Nanobody variants against a DUF2493 domain-containing protein

The target was a DUF2493 domain-containing protein from Hyphomicrobiales.

Target sequence: MDIGHGNGVERVAVVGSRERLDRHAVEAAIAALPAGTIVVSGGCRGVDSWAADAARARGLPVTELLPDLGGVRSRGEASRRYHERNQQVVDAADRVIAFVAPSRKGGTEDTIRRAQRAGKPVQIA

Starting nanobody, numbered sequentially along the chain: QLQLVESGGGLVQAGGSMRLSCAASRNTDYYYFGWHRQAPGKQRELVAKILGDRTDYADSVKGRFTISRDNTKNTVYLQMNSLKVEDTAVYYCAAIDYDSHDVYWGQGTQVTVSS

Predicted complex (target, then binder):
Amino acid sequence: MDIGHGNGVERVAVVGSRERLDRHAVEAAIAALPAGTIVVSGGCRGVDSWAADAARARGLPVTELLPDLGGVRSRGEASRRYHERNQQVVDAADRVIAFVAPSRKGGTEDTIRRAQRAGKPVQIA
Amino acid sequence: QLQLVESGGGLVQAGGSMRLSCAASRNTDYYYFGWHRQAPGKQRELVAKILGDRTDYADSVKGRFTISRDNTKNTVYLQMNSLKVEDTAVYYCAAIDYDSHDVYWGQGTQVTVSS
């Protein structure tokens, strides 16, 4: 318990490509966060889940923000709902840690662009 | 490219139980799944969804229906308990690829609940 902590609570979003298989890198990033940090996750399998699990194991609060896909019938509609969730993740965070893949494509890249537009720091992992 | 095949439908008496299966042609880890239903003359409605480890349900089925996933069998299930005549519908499995956002549908399985 960090009873001497005088700083405000930081919110950190952790996102990453489905191509990332290195769970240990995500766990290490979570272990390095200050005590009391709120971890924001998109709720997907892979990096999102590994970050949420590691944060909970460490006793950090976790906010999971899932896309609202109820009633979705088309690719365009799914994309809109997914992008809305990515914006929510950025809005809920003070900074982003992004686990990218060499392809530099997919939902992680959308989240990075949104964070940059919002003037929020992005750490590429 | 993802193929979805529903099974397990049929005739059941009110108050009974039934389990539907949605067999996917490949690993389900990177898809969001939902069960939808469409009664004659009505719009198709989402009744249950599973996203990662999270589940959610329509109010009309909460406490009676349970969605689950078995990744070793590439299969998503809908357990339906305490069935009502109002649950009579064709039930469809849908999946959304969470990167491409492509949407896939099965062909449906009929559930008929008799009083």

All structures and effects described here came from computation, and none was measured in an experiment.

1. Asp97Thr + Asp99Thr replaced two acidic residues in the nanobody's CDR3, both of which formed salt bridges with target Arg18. Predicted binding was greatly reduced relative to the start, which remained the working design. The variant could not be placed reliably on the target. Threonine can hydrogen bond but carries no charge, so the loss of both partners for Arg18 was a likely cause.

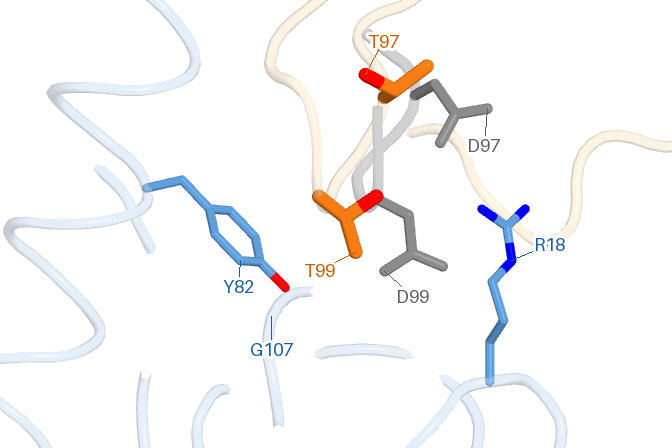
Asp97Thr + Asp99Thr, laid onto the earlier design's pose, with old side chains gray, new ones orange, and target Arg18, Tyr82 and Gly107 blue. Only one of the repeated predictions is pictured each time, with dashes for its possible hydrogen bonds; the text goes by what most predictions agree on, which may be fewer bonds.

2. Arg54His + Val103Glu changed CDR2 and CDR3. Binder Arg54 had formed a salt bridge with target Glu64, touched Leu66 and sat near the like-charged Arg56, while binder Val103 rested against target Arg73 and Ser74. The pair was computed to be strongly unfavorable, and no dependable binding arrangement emerged. Glutamate might seem a natural partner for Arg73, but the position may have needed valine's compact, nonpolar surface.

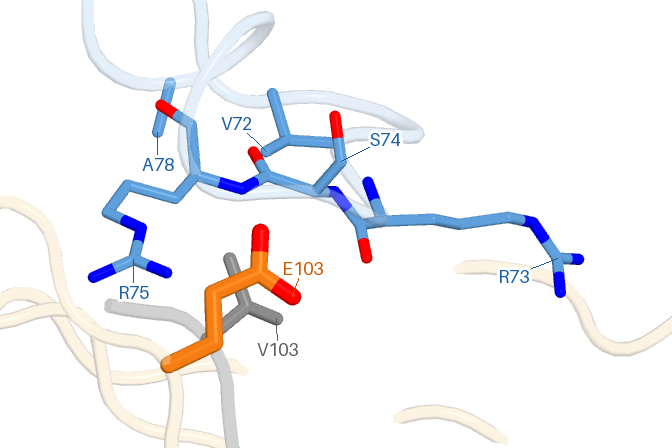
Val103Glu beside target Val72, Arg73, Ser74 and Arg75.

3. Tyr32Phe + Asp97Trp + Tyr98Phe altered three contact residues. In CDR1, Tyr32 had lain against target Pro67, Leu69 and Tyr82; in CDR3, Asp97 paired with target Arg18 and Tyr98 touched target Cys44. Predicted binding was sharply reduced, leaving no trustworthy complex to inspect. Exchanging a salt bridge for a bulky indole was the most drastic change, although the two lost hydroxyls could also have mattered.

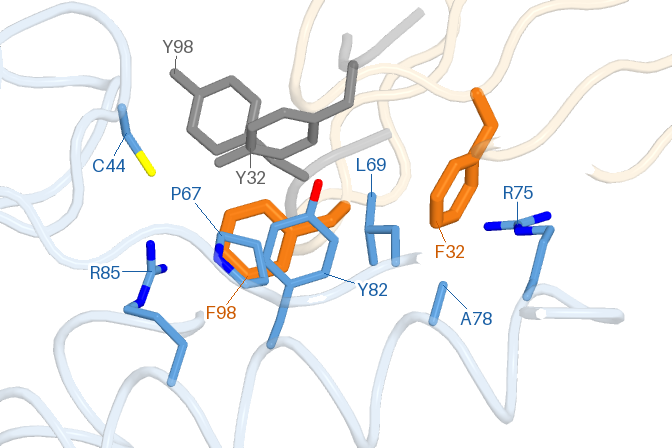
Tyr32Phe + Tyr98Phe with target Cys44, Pro67, Leu69 and Tyr82.

4. Gly52Gln + Val103His enlarged a CDR2 glycine that only grazed target Gly43 and Arg45, along with the valine next to target Arg73 and Ser74. The combination was computed to be highly unfavorable. Its placement was too uncertain to assign contacts, so crowding at either site was only a possible explanation.

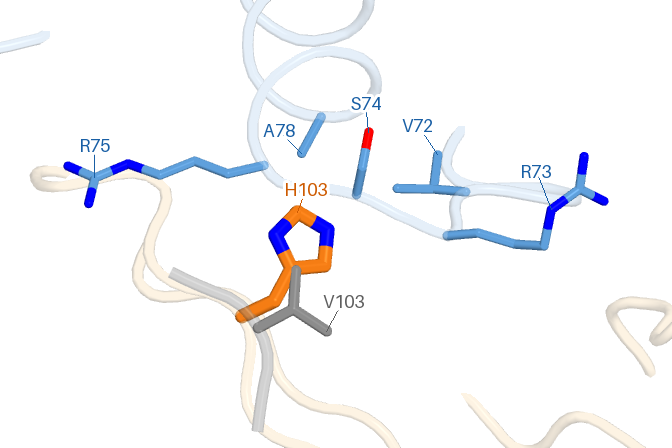
Val103His near target Arg73, Ser74 and Ala78.

5. Asp53Arg + Arg54His rearranged the charges in CDR2. Binder Asp53 had paired with target Arg45, and binder Arg54 with target Glu64, close to the target's positive Arg56. Predicted binding was greatly improved, and this became the working design. The new Arg53 formed a salt bridge with the target's own Asp53, though it too lay near Arg56. His54 hydrogen bonded to target Glu64 and packed against it, Gly43 and Leu66. The loop probably benefited from engaging both target acids. Arg54His had also been part of trial 2, a reminder that one replacement cannot be judged from a combination.

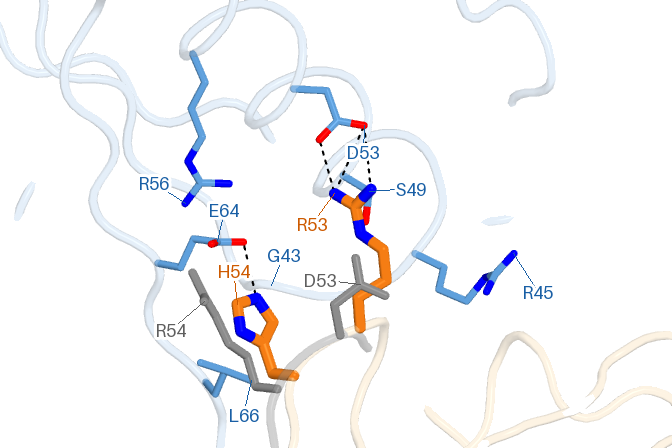
Asp53Arg + Arg54His among target Arg45, Asp53, Arg56, Glu64 and Leu66.

6. Tyr30Phe + Asp99Ile changed two neighbors of target Arg18. Binder Tyr30, in CDR1, had made a backbone hydrogen bond to it and packed against both it and Arg45. Binder Asp99 supplied a salt bridge to Arg18 and a hydrogen bond to the target's Gly107 backbone. The result was computed to be strongly unfavorable. Phe30 kept the tyrosine's contacts, whereas Ile99 merely touched Arg18, which suggested that the aspartate's polar interactions were the costlier loss.

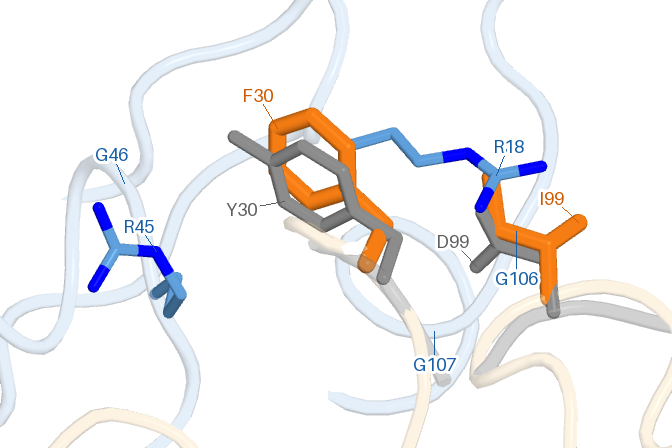
Tyr30Phe + Asp99Ile with target Arg18, Arg45 and Gly107.

7. Ile96Thr + Val103Gln made two CDR3 side chains polar. Ile96 had covered target Leu69, Val72 and Ala78, and Val103 adjoined target Arg73 and Ser74. Predicted binding was reduced by a large margin, and the variant had no reliable modelled position. A smaller, hydroxyl-bearing residue plausibly suited the hydrophobic patch poorly, though the glutamine may have contributed as well.

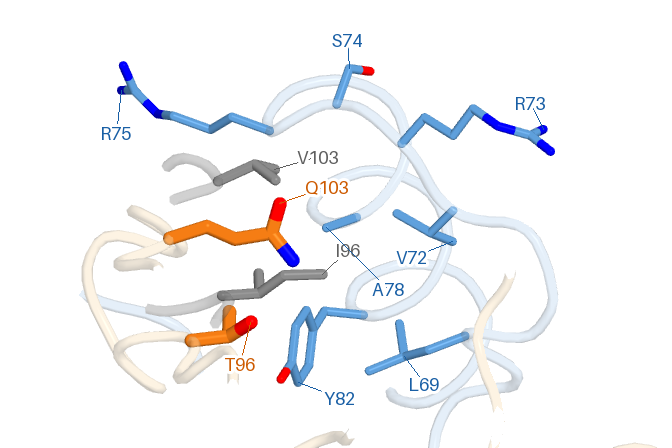
Ile96Thr + Val103Gln near target Leu69, Val72, Arg73, Ser74 and Ala78.

8. Leu51Val + His54Tyr + Tyr98Arg spanned CDR2 and CDR3. Leu51 had contacted target Cys44, Leu66 and Pro67, His54 target Gly43, Glu64 and Leu66, and Tyr98 only target Cys44. Predicted binding was improved, and all three entered the working design. Val51 retained only Pro67 and Tyr54 only Leu66, but Arg98 kept Cys44 while reaching target Tyr82 and hydrogen bonding to the Gly16 backbone. Binder Tyr30 also gained contact with Cys44, and framework Arg69 with target Arg45. Since both CDR2 positions lost contacts, arginine's reach and hydrogen-bonding tip were a plausible, unproven source of the gain.

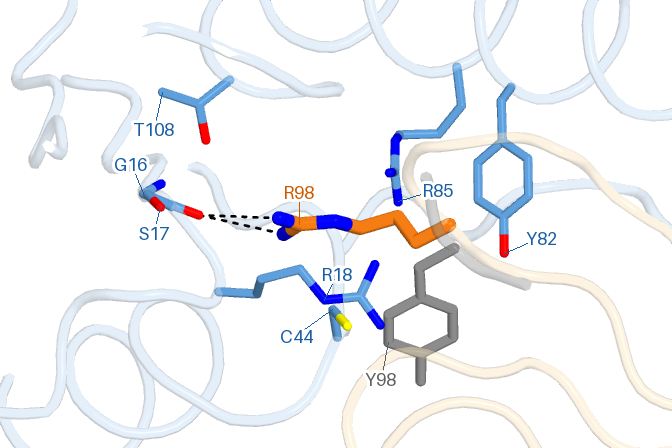
Tyr98Arg among target Gly16, Arg18, Cys44 and Tyr82.

9. His101Gln + Asp102Gln altered the stretch of CDR3 facing a target helix. His101 had nestled against target Ala78, Ser79, Tyr82 and His83, hydrogen bonding to Ser79, and Asp102 paired with target Arg75. This was computed to be very unfavorable, with no credible placement of the nanobody. Flexible, neutral glutamines probably substituted poorly for a flat ring and a negative charge.

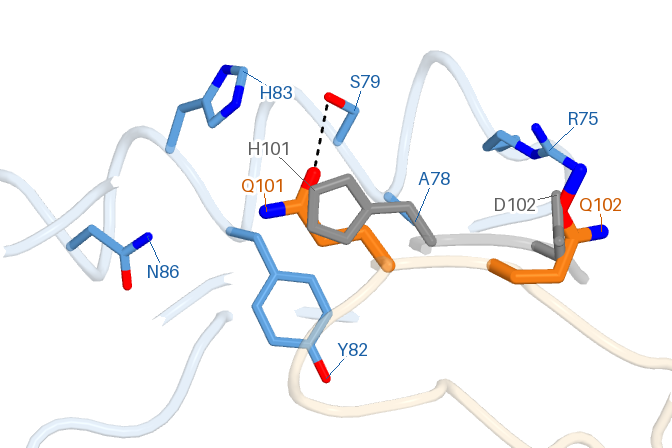
His101Gln + Asp102Gln beside target Arg75, Ser79, Tyr82 and His83.

10. Tyr30Leu + Tyr32Ser removed two rings from CDR1. Tyr30 had touched target Arg18, Cys44 and Arg45, while Tyr32 lay against target Leu69 and hydrogen bonded to its backbone. Predicted binding was reduced. Leu30 retained only Arg18, and Ser32 hardly reached the target. Binder Lys49 gained a salt bridge with target Asp68, and binder Arg98 moved its hydrogen bond from the target backbone at Gly16 to Arg45, but these shifts apparently did not offset the lost aromatic surface.

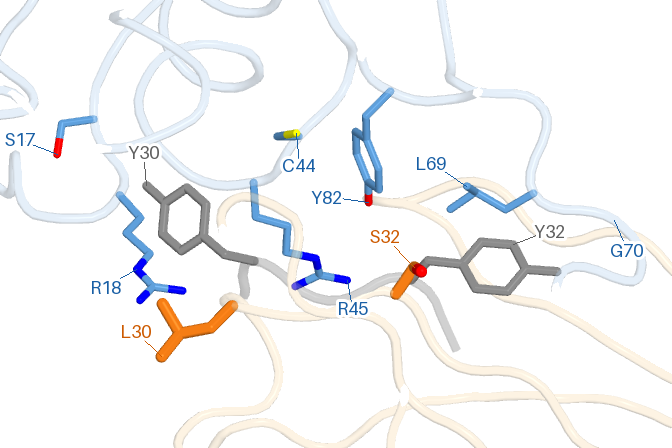
Tyr30Leu + Tyr32Ser with target Arg18, Cys44, Arg45 and Leu69.

11. Asp29Asn + Asp97Ser neutralized the binder's salt-bridge partners for target Arg45 and Arg18, in CDR1 and CDR3 respectively. Predicted binding was greatly reduced. Asn29 still touched Arg45 and Ser97 only brushed target Tyr82; both bridges were gone, and binder Tyr30, Tyr32 and Val51 also lost interactions. Charge pairing with these arginines likely mattered beyond simple contact.

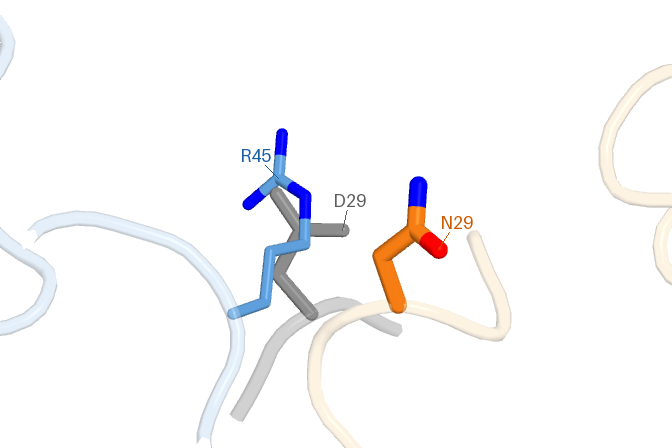
Asp29Asn next to target Arg45.

12. Tyr31Asp + Gly52His changed two marginal binder positions: Tyr31 had skimmed target Arg18, and Gly52 target Gly43, Cys44 and Arg45. Predicted binding was essentially unchanged, so neither replacement was kept. Asp31 touched Cys44 and hydrogen bonded to the Arg45 backbone, while His52 touched both and hydrogen bonded to target Ser49. Binder Tyr30 and Arg69 lost packing in the same area, so the new contacts may simply have displaced old ones.

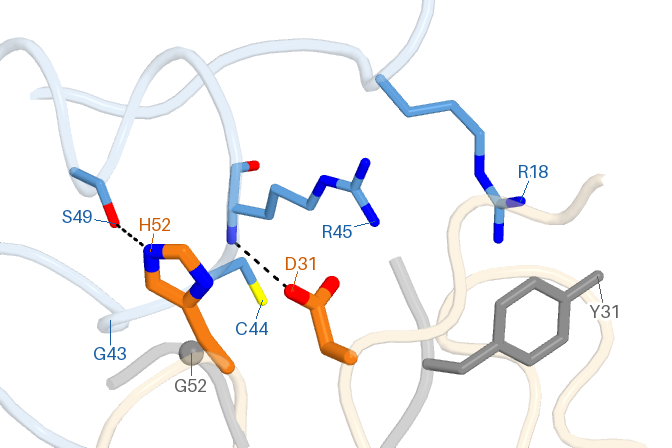
Tyr31Asp + Gly52His near target Arg18, Cys44, Arg45 and Ser49.

13. Tyr54His + His101Tyr exchanged ring types at two binder sites. Tyr54 had rested on target Leu66, and His101 on the target helix, with its hydrogen bond to Ser79. The exchange was computed to be unfavorable. His54 hydrogen bonded to target Glu64, and Tyr101 kept the helix packing but bonded to target His83 instead. Binder Tyr30, Arg44 and Val51 lost contacts, so the larger ring at 101 may have shifted the fit, although the mixed gains and losses gave no clear explanation.

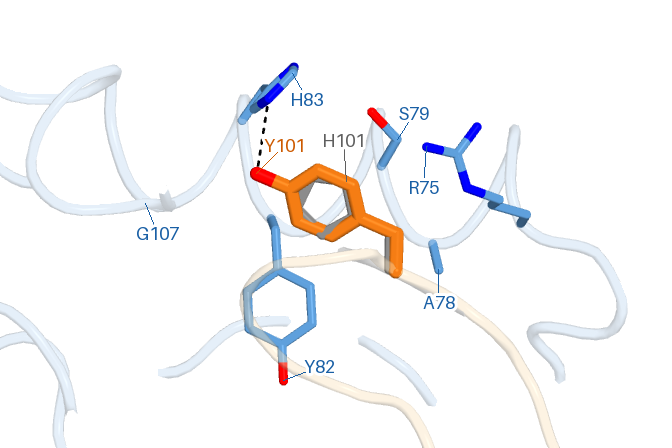
His101Tyr beside target Ala78, Ser79, Tyr82 and His83.

14. Lys49Asn + Val51Leu changed a CDR2 lysine that scarcely reached target Gly70 and a valine that touched only target Pro67. The pair was computed to be favorable and was carried into the working design. Asn49 made no lasting target contact, while the restored Leu51 covered both target Leu66 and Pro67. Binder Tyr54 now also hydrogen bonded to target Glu64, and framework Arg69 stopped packing against target Arg45. Leucine's extra reach offered a likely reason, but removing the lysine could have helped too.

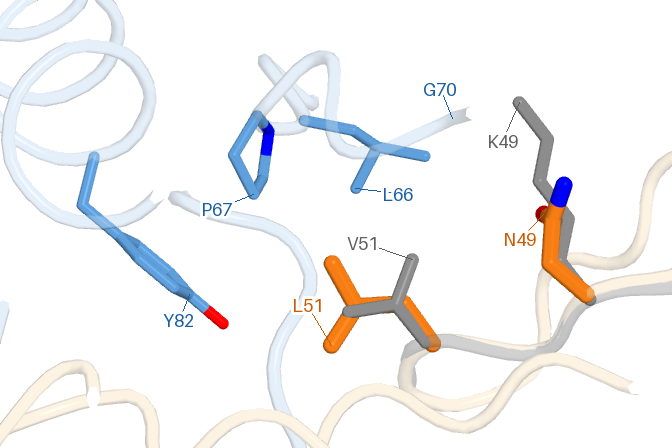
Lys49Asn + Val51Leu with target Leu66, Pro67 and Gly70.

15. Tyr54His + Arg98Tyr returned two binder positions to earlier residues. Tyr54 had engaged target Glu64 and Leu66, while Arg98 bonded to the target's Gly16 backbone and lay against Cys44 and Tyr82. Predicted binding was sharply reduced. His54 kept the Glu64 hydrogen bond and Tyr98 kept the packing, but the Gly16 bond disappeared. Binder Tyr30 also lost target Cys44, and binder His101 lost target His83, suggesting that Arg98 had helped seat the surrounding loops.

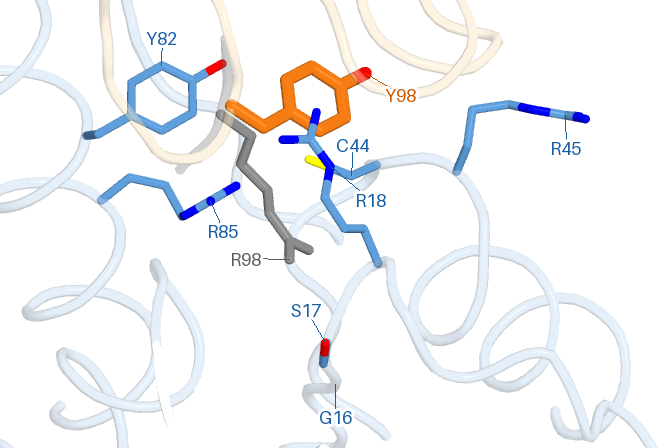
Arg98Tyr near target Gly16, Ser17, Cys44 and Tyr82.

16. Asp29Glu + Tyr54His + Arg98Tyr repeated those replacements and lengthened the binder acid paired with target Arg45. The set was computed to be strongly unfavorable. Glu29 preserved the salt bridge, and His54 still bonded to target Glu64, but Tyr98 touched only target Cys44. Binder Tyr30 and His101 lost the same contacts as before, so the longer acid apparently did not compensate.

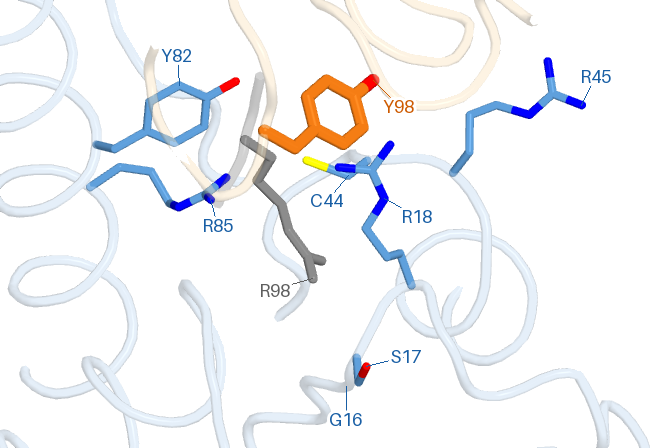
Arg98Tyr with target Gly16, Cys44, Arg45 and Tyr82.

17. Asp29Glu + Arg98Tyr left binder Tyr54 in place, changing only the acid at target Arg45 and the arginine at target Gly16, Cys44 and Tyr82. Predicted binding was again greatly reduced. Glu29 held its bridge, and Tyr98 packed against Cys44 and Tyr82 while hydrogen bonding to target Arg85 instead of Gly16. Arg98Tyr was the only replacement shared with the previous two trials, making it the likeliest cause, though it was never tested alone.

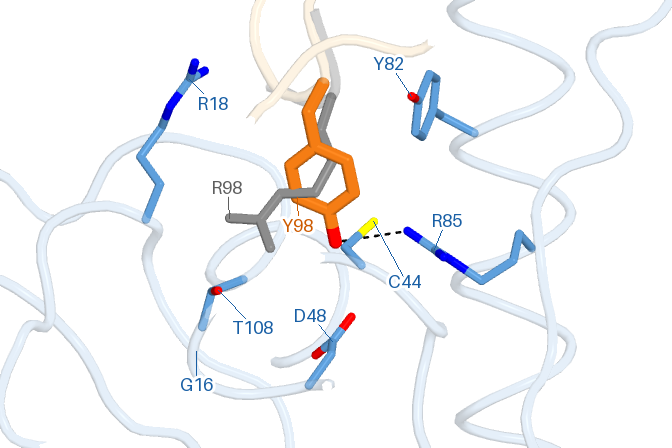
Arg98Tyr among target Gly16, Cys44, Tyr82 and Arg85.

18. Arg98Ile + His101Phe put nonpolar side chains where CDR3 had hydrogen bonded to target Gly16 and Ser79. This was computed to be highly unfavorable. Ile98 touched only target Cys44, and Phe101 lay against target Arg75, Ala78, Ser79 and Tyr82. Both hydrogen bonds were lost, and binder Asp99 lost its hold on target Gly106 and Gly107. Hydrophobic packing alone seemed insufficient to position this loop.

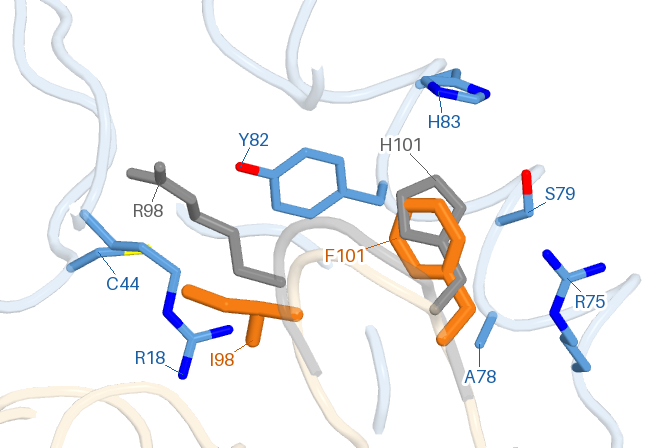
Arg98Ile + His101Phe with target Cys44, Ala78, Ser79 and Tyr82.

The best design overall came from trial 14, with predicted binding greatly improved over the start. It carried Lys49Asn + Asp53Arg + Arg54Tyr + Tyr98Arg, position 51 having returned to leucine, and its interface was modelled with confidence.

Final sequence: QLQLVESGGGLVQAGGSMRLSCAASRNTDYYYFGWHRQAPGKQRELVANILGRYTDYADSVKGRFTISRDNTKNTVYLQMNSLKVEDTAVYYCAAIDRDSHDVYWGQGTQVTVSS

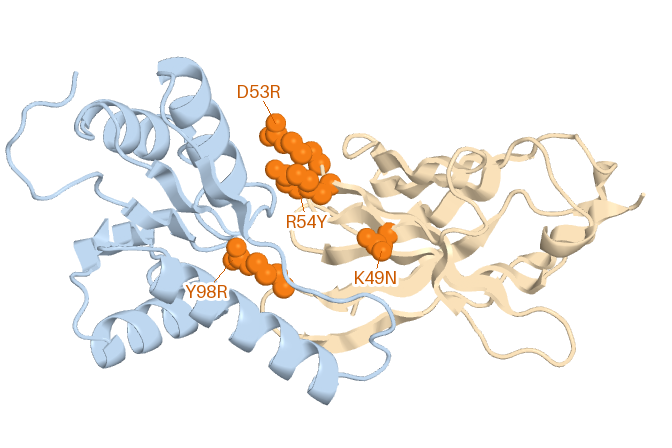
The whole final complex, with the target pale blue, the binder pale orange and the side chains that differ from the start as orange spheres.

Because every trial combined replacements, the preferences of this target at individual positions remained inferences. The predictions favored acids facing the target's arginines: binder Asp29 at Arg45, Asp97 and Asp99 at Arg18, and Asp102 at Arg75. They also favored arginine at two particular binder sites, position 53 opposite target Asp53, and position 98, where a long side chain could pack against target Cys44 and Tyr82 and donate a hydrogen bond to the Gly16 backbone.

Around those charges, the favored binder had aromatic rings at 30 and 32, leucine at 51 against target Leu66 and Pro67, and a hydrogen-bonding ring at 54 facing target Glu64. In CDR3 it kept nonpolar Ile96 and Val103, along with His101, which combined helix packing with a bond to target Ser79. The predictions argued against combinations that neutralized the acids at 29, 97, 99 or 102, replaced Arg98 or His101, shrank the rings at 30 and 32, or made 96 or 103 polar. Added contacts at 31 and 52 brought no predicted benefit when neighboring ones were lost.